The surface that the binder covered was a patch of β-strands on the target, the CBM11 domain-containing protein from Hadesarchaea archaeon, with a few neighbouring loops. It was largely greasy and aromatic, with acidic and polar groups at intervals. The binder was a 65-residue minibinder that laid two of its own strands along target strands and set a helix and loops around them. All structures here were computed, and every gain or loss in binding was a model's prediction, not a laboratory result.

Target sequence: MTRSGSGSGNYAGWGVFLIKPSRHATDLSGYSELRFWVKTPVNLKVEVQDANNRKAARYISSHGWNGQNVWQEIVIPAARFSSADMRRIFGVFLITAESPDVVFYVDNVRWV

Starting binder sequence: MPKAKFVEENGVLRIELILSDLTEEELEEAHEEHTKKLAEILKRRGGPNVFKPDRIRVKLWKPLR

Folding the sequences together gives this model.
């Protein structure tokens, strides 16, 4: 096992949720892809969360990120999130970084 | 070293997840600050209705200690 973690804690997260009305969900099932540009020094887990608290996640390393801290476009087919009920999503763009202290950049986040 | 900031920089969003030293109060302040700033950006730019500025909450999270 070659992955090594160091320091206290090994992740940090940032995410956008819908709050009005509380836990109300939106229908993302009509979209084909989640697209965004990212510049990050570490892998990022990208998630959605549905109204039954089921999450679906994909890592950017599988969708365009080559491991380097340079701008890269990430394209995730919506079908990759099918373990969540895409008709009832309340966590619409959730990012967990594999580092507890990180700066990353995003641009042009959209469901298309 | 910046802490837990959300900044629009040269038209892109800089997300600073420097959370290790934040108190619980500082983390809650970051939730509010990020929510406000993202809502302001969405109002100014317009955009997909998925990210509606009056219906969002940004949350940050870190491991429990």
């Amino acid at each position: 096992m070659t992955r090594s973690g160091s320091g206290s804690g090994n992740y940090a997260g940032w995410g956008v949720f819908l709050i009005k009305p509380s836990r109300h969900a939106t229908d993302l099932s009509g979209y084909s892809e989640l697209r965004f540009w990212v510049k990050t020094p570490v892998n990022l887990k990208v998630e959605v969360q549905d109204a039954n608290n089921r999450k679906a996640a994909r890592y950017i390393s599988s969708h365009g990120w080559n491991g380097q801290n340079v701008w890269q476009e990430i394209v995730i087919p919506a079908a990759r999130f099918s373990s969540a009920d895409m008709r009832r999503i309340f966590g619409v763009f959730l990012i967990t970084a594999e580092s507890p202290d990180v700066v990353f950049y995003v641009d042009n986040v959209r469901w298309v | 070293m910046p802490k837990a900031k959300f900044v629009e920089e040269n038209g892109v969003l800089r997300i600073e997840l420097i959370l290790s030293d934040l108190t619980e109060e500082e983390l809650e302040e970051a939730h509010e600050e990020h929510t406000k700033k993202l809502a302001e950006i969405l109002k100014r730019r317009g955009g997909p209705n998925v990210f509606k500025p009056d219906r969002i909450r940004v949350k940050l999270w870190k491991p429990l200690r």

Two target strands carried most of the contact. One ran from Ala12 to Leu18, with Trp14 at its centre; the other ran from Asp101 to Asp107. The binder's third strand, around residues 56 to 61, made backbone hydrogen bonds with the first. Its second strand, around residues 12 to 18, did the same with the other. Binder Trp61 reached the most target residues of any side chain on the third strand, while binder Phe51 sat in a loop against the target's Val16, Val92, Phe93 and Val109. The starting design was the first baseline. Each mutant below was compared with the baseline of the moment, which changed only when a mutant replaced it.

## Trial 1: L60Q

The L60Q mutant, set against the baseline, was predicted to be a weaker binder of the target, by a plain margin. Binder Leu60 sat on the third strand with its side chain against the target's Trp14. Gln60 stayed against the same ring, so the contact survived in name. Elsewhere, binder Leu19 lost its touch on the target's Ala12, while Leu17 gained a backbone hydrogen bond with Asp101 and Trp61 reached Phe17. A likely reason for the loss is that a polar amide is a poorer partner than a greasy side chain for the face of a tryptophan. The baseline stayed as it was.

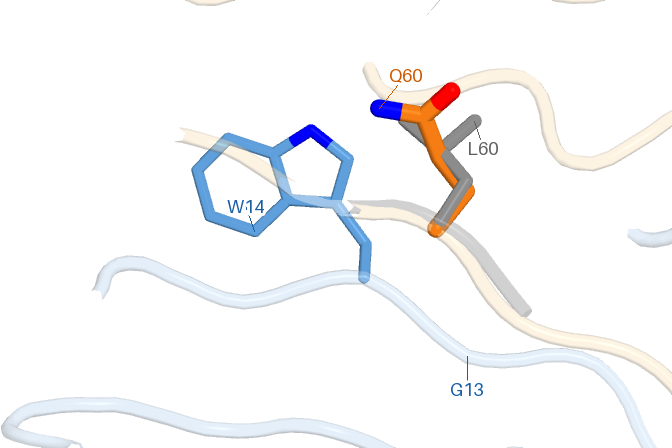
Close-up of L60Q beside the target's Gly13 and Trp14, with the old side chain in gray, the new one in orange and the target's residues in blue. Dashes in these pictures mark polar contacts in a single prediction; the text goes by what most predictions agree on, which may be fewer bonds.

## Trial 2: V58Q + W61L + P63Y

Predicted binding to the target under V58Q + W61L + P63Y was badly impaired. All three residues lay towards the end of the binder. Val58 rested on the target's Trp14, and Pro63 touched Gly9 and Tyr11. Trp61 covered Tyr11, Gly13, Trp14, Gly15 and Leu94, paired through its backbone with Gly13, and hydrogen-bonded to Thr96. The model found no placement of the mutant that it could trust, so there were no new contacts to read. Leucine is smaller than tryptophan and has no side-chain group for a hydrogen bond, which may have contributed, but the three mutations were not separated. None was carried forward.

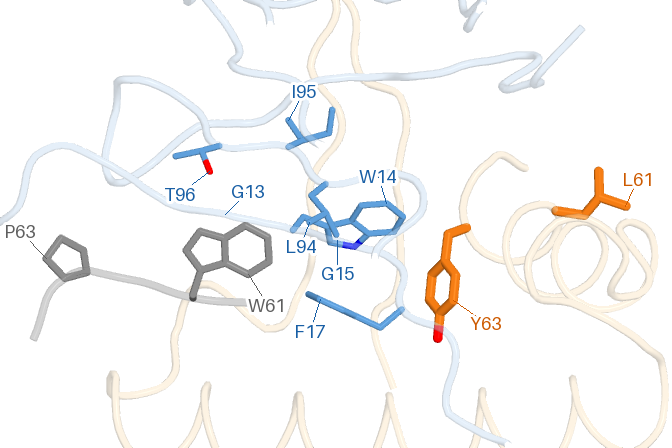
Close-up of W61L and P63Y, laid onto the earlier design's pose, with the target's Gly13, Trp14, Gly15, Phe17, Leu94, Ile95 and Thr96.

## Trial 3: G11R + E16I + V58S

What the G11R + E16I + V58S mutant did to predicted binding, relative to the baseline, was reduce it by a large margin. Binder Gly11 was in a loop with only slight contact to the target's Asp107. Glu16, on the second strand, lay against Val103, and Val58, on the third, lay against Trp14. Again the model gave no dependable placement, so the new side chains could not be matched to target residues. Serine is smaller and more polar than valine and would be expected to cover Trp14 less well, but the share of each mutation stayed unknown. The baseline was unchanged.

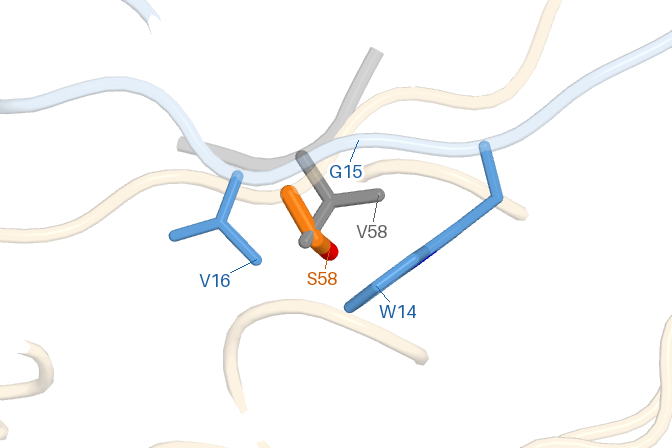
Close-up of V58S with the target's Trp14, Gly15 and Val16.

## Trial 4: I18L + H34L + K62G

The I18L + H34L + K62G mutant, set against the baseline, was predicted to be a much weaker binder of the target. Binder Ile18, at the end of the second strand, had rested on the target's Asp101 and Val102; Leu18 held no lasting contact. His34, on the helix, had hydrogen-bonded to Trp14, and Leu34 touched nothing steadily. Position 62 grazed the target both before and after. Further away, binder Phe6 came off Trp14, and Leu13 lost both its packing and its backbone pairing with Val106, although Trp61 gained Phe17. Leucine cannot replace histidine's side-chain hydrogen bond, which may be part of the reason. With three mutations together, no single one could be blamed, and all were dropped.

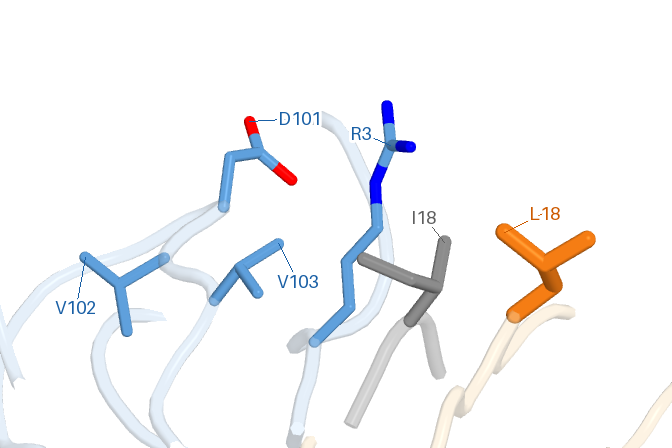
Close-up of I18L with the target's Arg3, Asp101, Val102 and Val103.

## Trial 5: K59R

Predicted binding to the target under K59R was preserved. Binder Lys59 sat on the third strand, paired through its backbone with the target's Gly15, and laid its side chain along Phe17. Arg59 kept both contacts and added one with Met1. The swap exchanged one long, positively charged side chain for another, which probably explains why so little changed. The mutation was not adopted, and lysine stayed in the baseline.

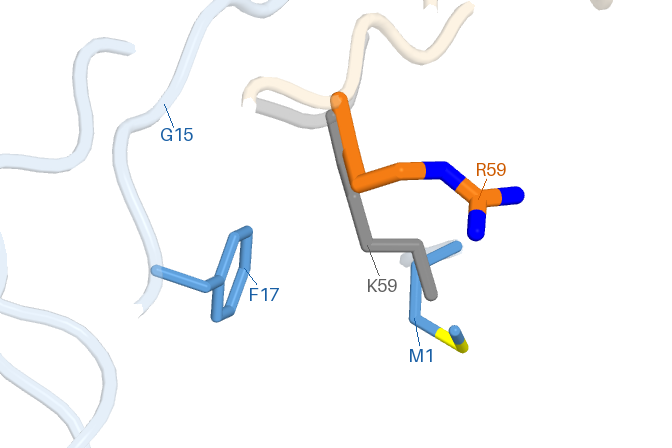
Close-up of K59R with the target's Met1, Gly15 and Phe17.

## Trial 6: R65D

What the R65D mutant did to predicted binding, relative to the baseline, was essentially nothing. Arg65 was the last residue of the binder and had no steady contact with the target. Asp65 had none either, even though the mutation reversed the charge. The simplest inference is that this end of the chain was too loosely engaged for its side chain to matter. Arginine stayed.

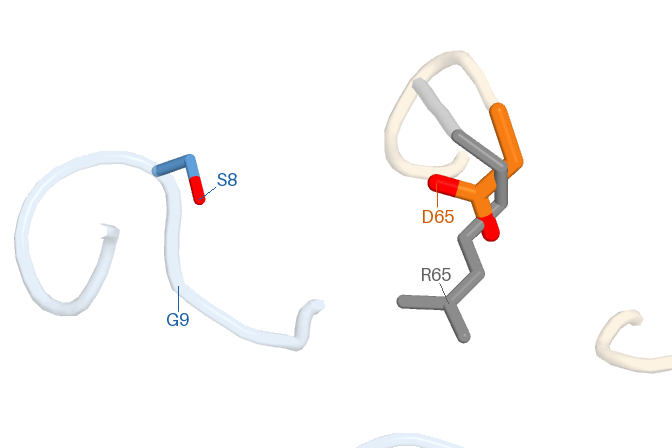
Close-up of R65D near the target's Ser8 and Gly9.

## Trial 7: V50I + D54E + R57Y

The V50I + D54E + R57Y mutant, set against the baseline, was predicted to be an equivalent binder of the target. Binder Val50, in a loop, had touched the target's Leu28, Tyr31 and Trp111; Ile50 kept the first and last but let go of Tyr31. Position 54 made no steady contact with either acid. On the third strand, Tyr57 kept what Arg57 had, a backbone pairing with Phe17 and packing against Ile19. The first two swaps were conservative and the third preserved its contacts, which fits the flat result, although opposing small effects could have cancelled. The baseline kept its original residues.

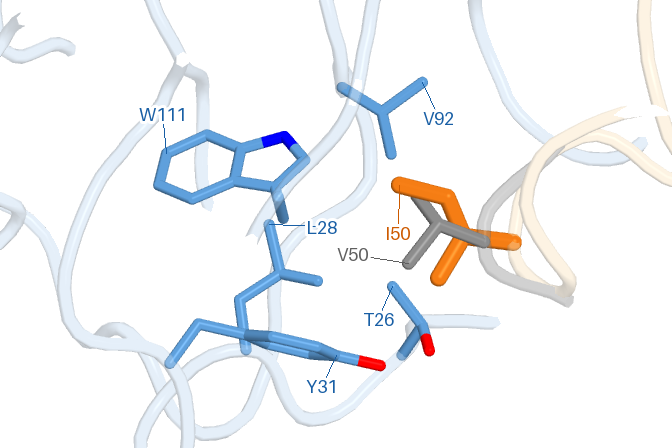
Close-up of V50I with the target's Thr26, Leu28, Tyr31, Val92 and Trp111.

## Trial 8: I56Y + V58S + K59V

Predicted binding to the target under I56Y + V58S + K59V was badly impaired. The three positions lay close together on the binder's third strand. Ile56 had rested on the target's Val16, Val58 on Trp14, and Lys59 on Phe17 with a backbone pairing to Gly15. No trustworthy placement came out of the model, so the contacts could not be compared. Tyrosine is much bulkier than isoleucine and may have been hard to fit over Val16, but V58S and K59V changed the same strand at the same time. The baseline remained in place.

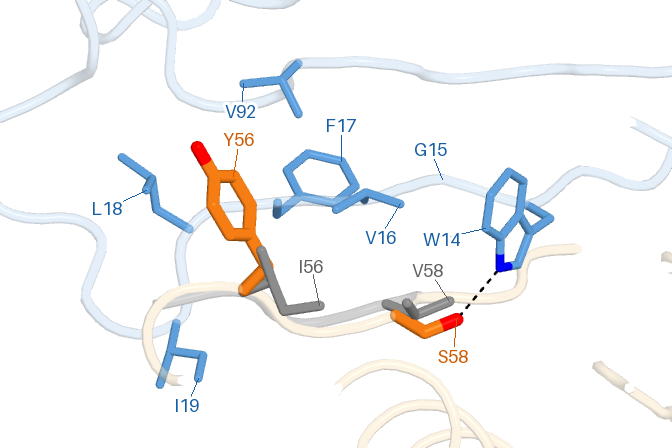
Close-up of I56Y and V58S with the target's Trp14, Gly15, Val16, Phe17, Leu18, Ile19 and Val92.

## Trial 9: K59Y

What the K59Y mutant did to predicted binding, relative to the baseline, was improve it. Tyr59 kept the backbone pairing with the target's Gly15 and still lay against Phe17, as Lys59 had. Elsewhere, binder Leu38 came to rest on Trp14, and Arg55 gained a backbone pairing with Lys20 and contact with His24. An aromatic ring is a natural partner for a phenylalanine, and that may be why tyrosine did better here than the charged chains. K59Y was carried forward, and this mutant became the new baseline.

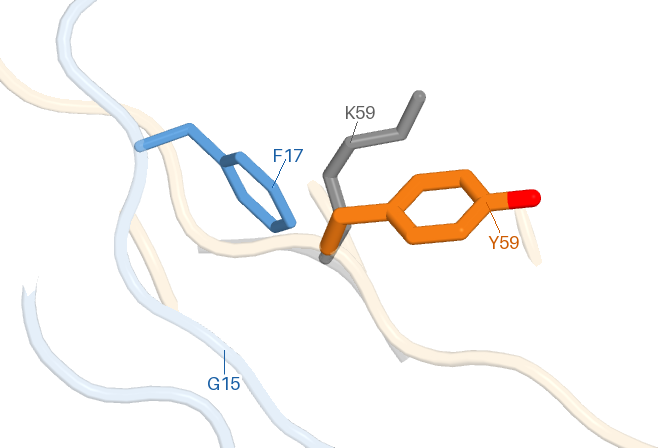
Close-up of K59Y with the target's Gly15 and Phe17.

## Trial 10: R57Y

The R57Y mutant, set against the new baseline, was predicted to be an equivalent binder of the target. Binder Tyr57 held the backbone pairing with the target's Phe17 and the contact with Ile19, and also reached Lys20. Around it, binder Ile18 gained Val102 and Lys52 gained Leu18, while Trp61 lost Phe17. Tyrosine seems to have been large enough to cover the same ground as arginine, so the exchange came out even. Arg57 stayed in the baseline.

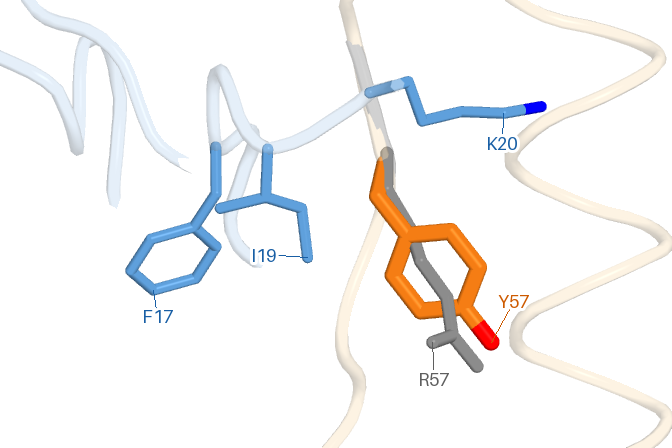
Close-up of R57Y with the target's Phe17, Ile19 and Lys20.

## Trial 11: L60M

Predicted binding to the target under L60M was preserved. Met60 rested on the target's Trp14 just as Leu60 had. Two contacts elsewhere disappeared, binder Leu19 with Ala12 and binder Leu38 with Trp14, without a visible cost. Methionine is greasy and similar in size to leucine, which probably explains why it served here when glutamine, in the first trial, did not. Leucine was kept.

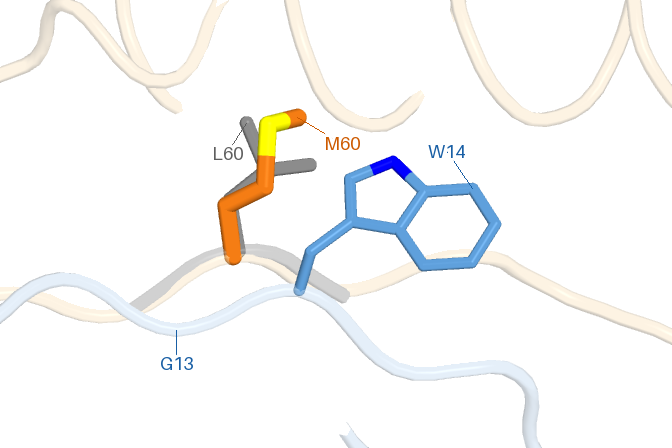
Close-up of L60M with the target's Gly13 and Trp14.

## Trial 12: E16Q + I56V + R57Y

What the E16Q + I56V + R57Y mutant did to predicted binding, relative to the baseline, was improve it. All three new side chains kept the old contacts: Gln16 against the target's Val103, Val56 against Val16, and Tyr57 against Ile19 with its backbone pairing to Phe17. Elsewhere, binder Arg45 formed a salt bridge with Asp107 and Trp61 reached Leu94, while Leu38 left Trp14. R57Y alone had made no difference to this same baseline, so the gain needed E16Q, I56V or the combination. Glutamine stays polar but sheds a negative charge, which may have suited a target strand that carries Asp101 and Asp107. All three mutations were carried forward into a new baseline.

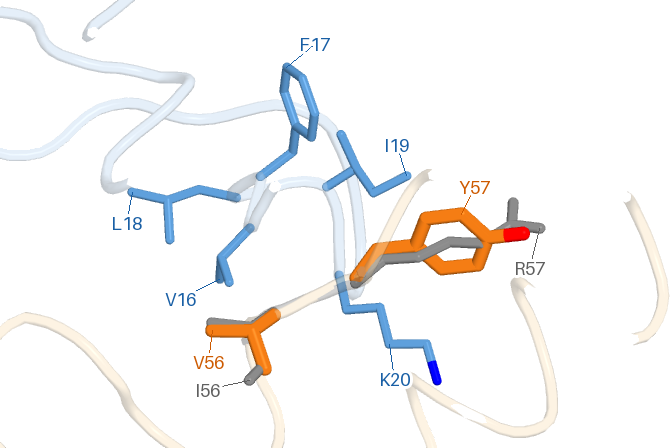
Close-up of R57Y and I56V with the target's Val16, Phe17, Leu18, Ile19 and Lys20.

## Trial 13: R55V

The R55V mutant, set against the baseline, was predicted to be an equivalent binder of the target. Binder Arg55, in the loop before the third strand, had paired through its backbone with the target's Lys20. Its side chain had hydrogen-bonded to Lys20's backbone and to His24, and had touched Pro21 and His24. Val55 lost the side-chain hydrogen bonds and Pro21, but kept His24 and paired through its backbone with both Ile19 and Lys20. The backbone pairing was perhaps the more important part of this contact. Arginine stayed.

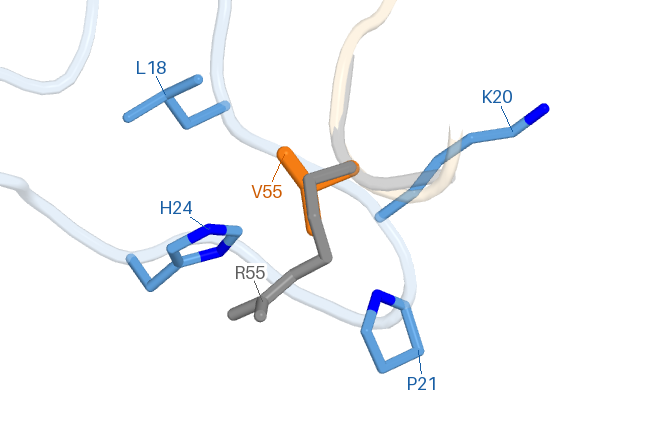
Close-up of R55V with the target's Leu18, Lys20, Pro21 and His24.

## Trial 14: L17F

Predicted binding to the target under L17F was badly impaired. Binder Leu17, on the second strand, sat among the target's Ala12, Gly13, Trp14, Val102 and Phe104 and paired through its backbone with Val102. Phe17 kept every one of these contacts. The losses were elsewhere: Arg14's hydrogen bond to Tyr105, Arg55's to the backbone of Lys20, and Trp61's to Thr96. Phenylalanine is larger than leucine, and the extra bulk in a crowded spot may have disturbed its surroundings. The baseline kept leucine.

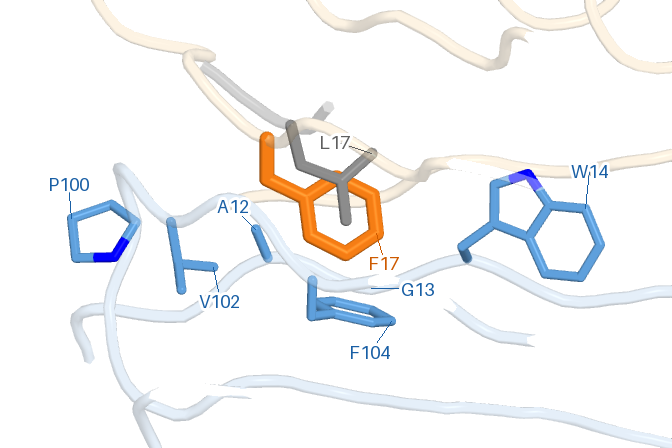
Close-up of L17F with the target's Ala12, Gly13, Trp14, Pro100, Val102 and Phe104.

## Trial 15: V12R

What the V12R mutant did to predicted binding, relative to the baseline, was improve it. Binder Val12, at the start of the second strand, had lain against the target's Trp71 and Asp107. Arg12 kept both contacts and added a salt bridge with Asp107. Binder Arg55 lost its side-chain hydrogen bonds to His24 and to the backbone of Lys20. The likely reason for the gain is simple charge pairing: a positive side chain took the place of a neutral one beside an acid. V12R was carried forward, giving a new baseline.

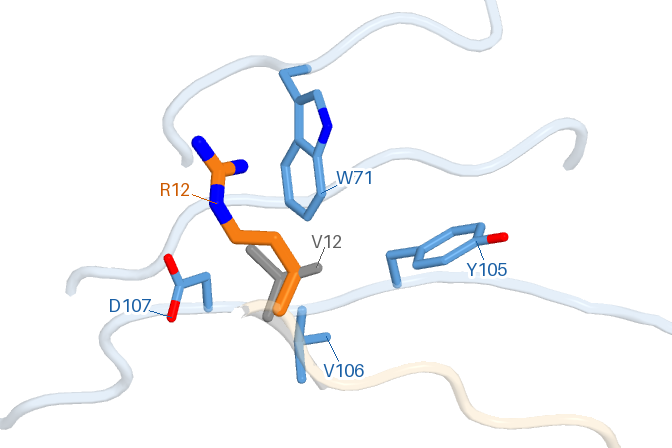
Close-up of V12R with the target's Trp71, Tyr105, Val106 and Asp107.

## Trial 16: Q16M

The Q16M mutant, set against the baseline, was predicted to be a much weaker binder of the target. Met16 still rested on the target's Val103, as Gln16 had, and binder Ser20 even gained a backbone hydrogen bond to Asp101. The contacts therefore did not explain the size of the drop. One possibility is that this position needed a polar side chain, which methionine does not supply. Glutamine stayed.

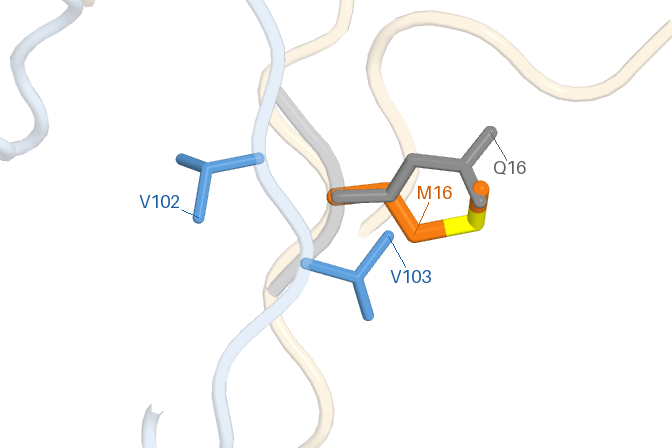
Close-up of Q16M with the target's Val102 and Val103.

## Trial 17: L60Q

Predicted binding to the target under L60Q, now tried on the improved baseline, was badly impaired. Leu60 still covered the target's Trp14. This time the model gave no placement of the mutant that could be relied on, whereas in the first trial Gln60 had at least stayed against the ring. The same inference holds, that a polar amide suits this greasy contact poorly, but the contacts do not show why the drop was larger here. Leucine was kept again.

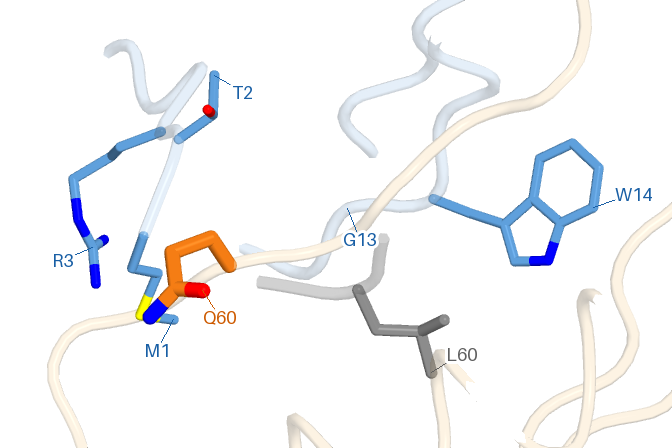
Close-up of L60Q, laid onto the earlier design's pose, with the target's Met1, Thr2, Arg3, Gly13 and Trp14.

## Trial 18: R14A

What the R14A mutant did to predicted binding, relative to the baseline, was reduce it by a large margin. Binder Arg14, on the second strand, lay against the target's Val103 and Tyr105 and hydrogen-bonded to Tyr105. Ala14 kept only a touch on Tyr105. Binder Arg55 also lost its backbone pairing with Lys20 and its contact with His24. New contacts by Ser20 with Asp101, and by Asn49 with Tyr31 and the backbone of Trp111, did not make up for this. Alanine is too short to replace arginine's reach and has no side-chain group for the hydrogen bond, which probably accounts for much of the loss. Arginine stayed.

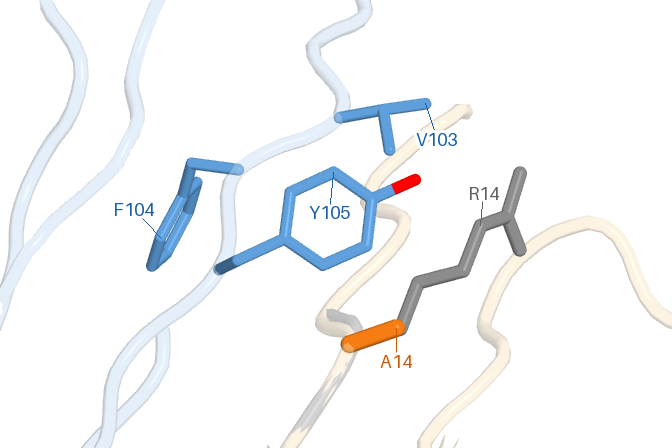
Close-up of R14A with the target's Val103, Phe104 and Tyr105.

## The final design

The best design overall was the baseline set in Trial 15. It carried V12R, E16Q, I56V, R57Y and K59Y, and was predicted to bind far better than the starting design.

Final binder sequence: MPKAKFVEENGRLRIQLILSDLTEEELEEAHEEHTKKLAEILKRRGGPNVFKPDRVYVYLWKPLR

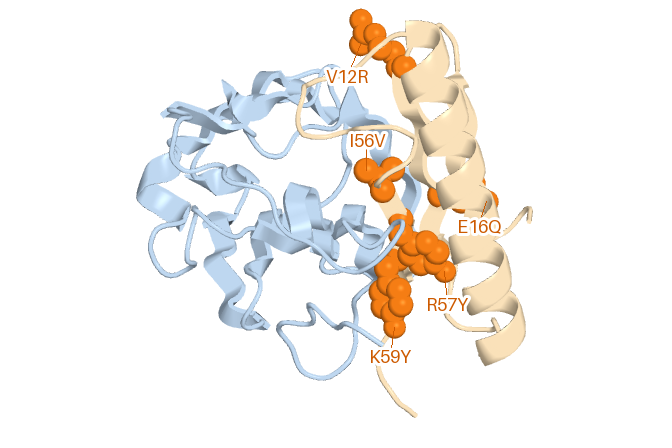
The whole final complex, with the target in pale blue, the binder in pale orange and the side chains that differ from the start as orange spheres.

## What this target wants from a binder

The predictions favored a greasy cover over the target's Trp14. At binder position 60, leucine and methionine served equally, while glutamine lost ground on both baselines. Val58 faced the same ring, and every mutant that replaced it did far worse, though always alongside other mutations. Trp61 had the widest reach and is best left alone, with the same reservation. Leu17 was tested by itself, and phenylalanine was too much there.

Position 59, against the target's Phe17, favored an aromatic side chain: tyrosine beat lysine, and arginine only matched lysine.

Along the strand from Asp101 to Asp107, the predictions favored polar or positive side chains at three binder positions. Arg12 paired with Asp107, and Arg14 held Tyr105. Position 16 did well with glutamine in a combined mutant and badly with methionine alone. A greasy residue at 16 or a shortened side chain at 14 is therefore best avoided.

Other positions were forgiving. Tyrosine matched arginine at 57, valine matched arginine at 55, and the chain end at 65 tolerated a reversed charge. Changes there are unlikely to gain much by themselves. Whether any of these designs really binds the target remains unknown.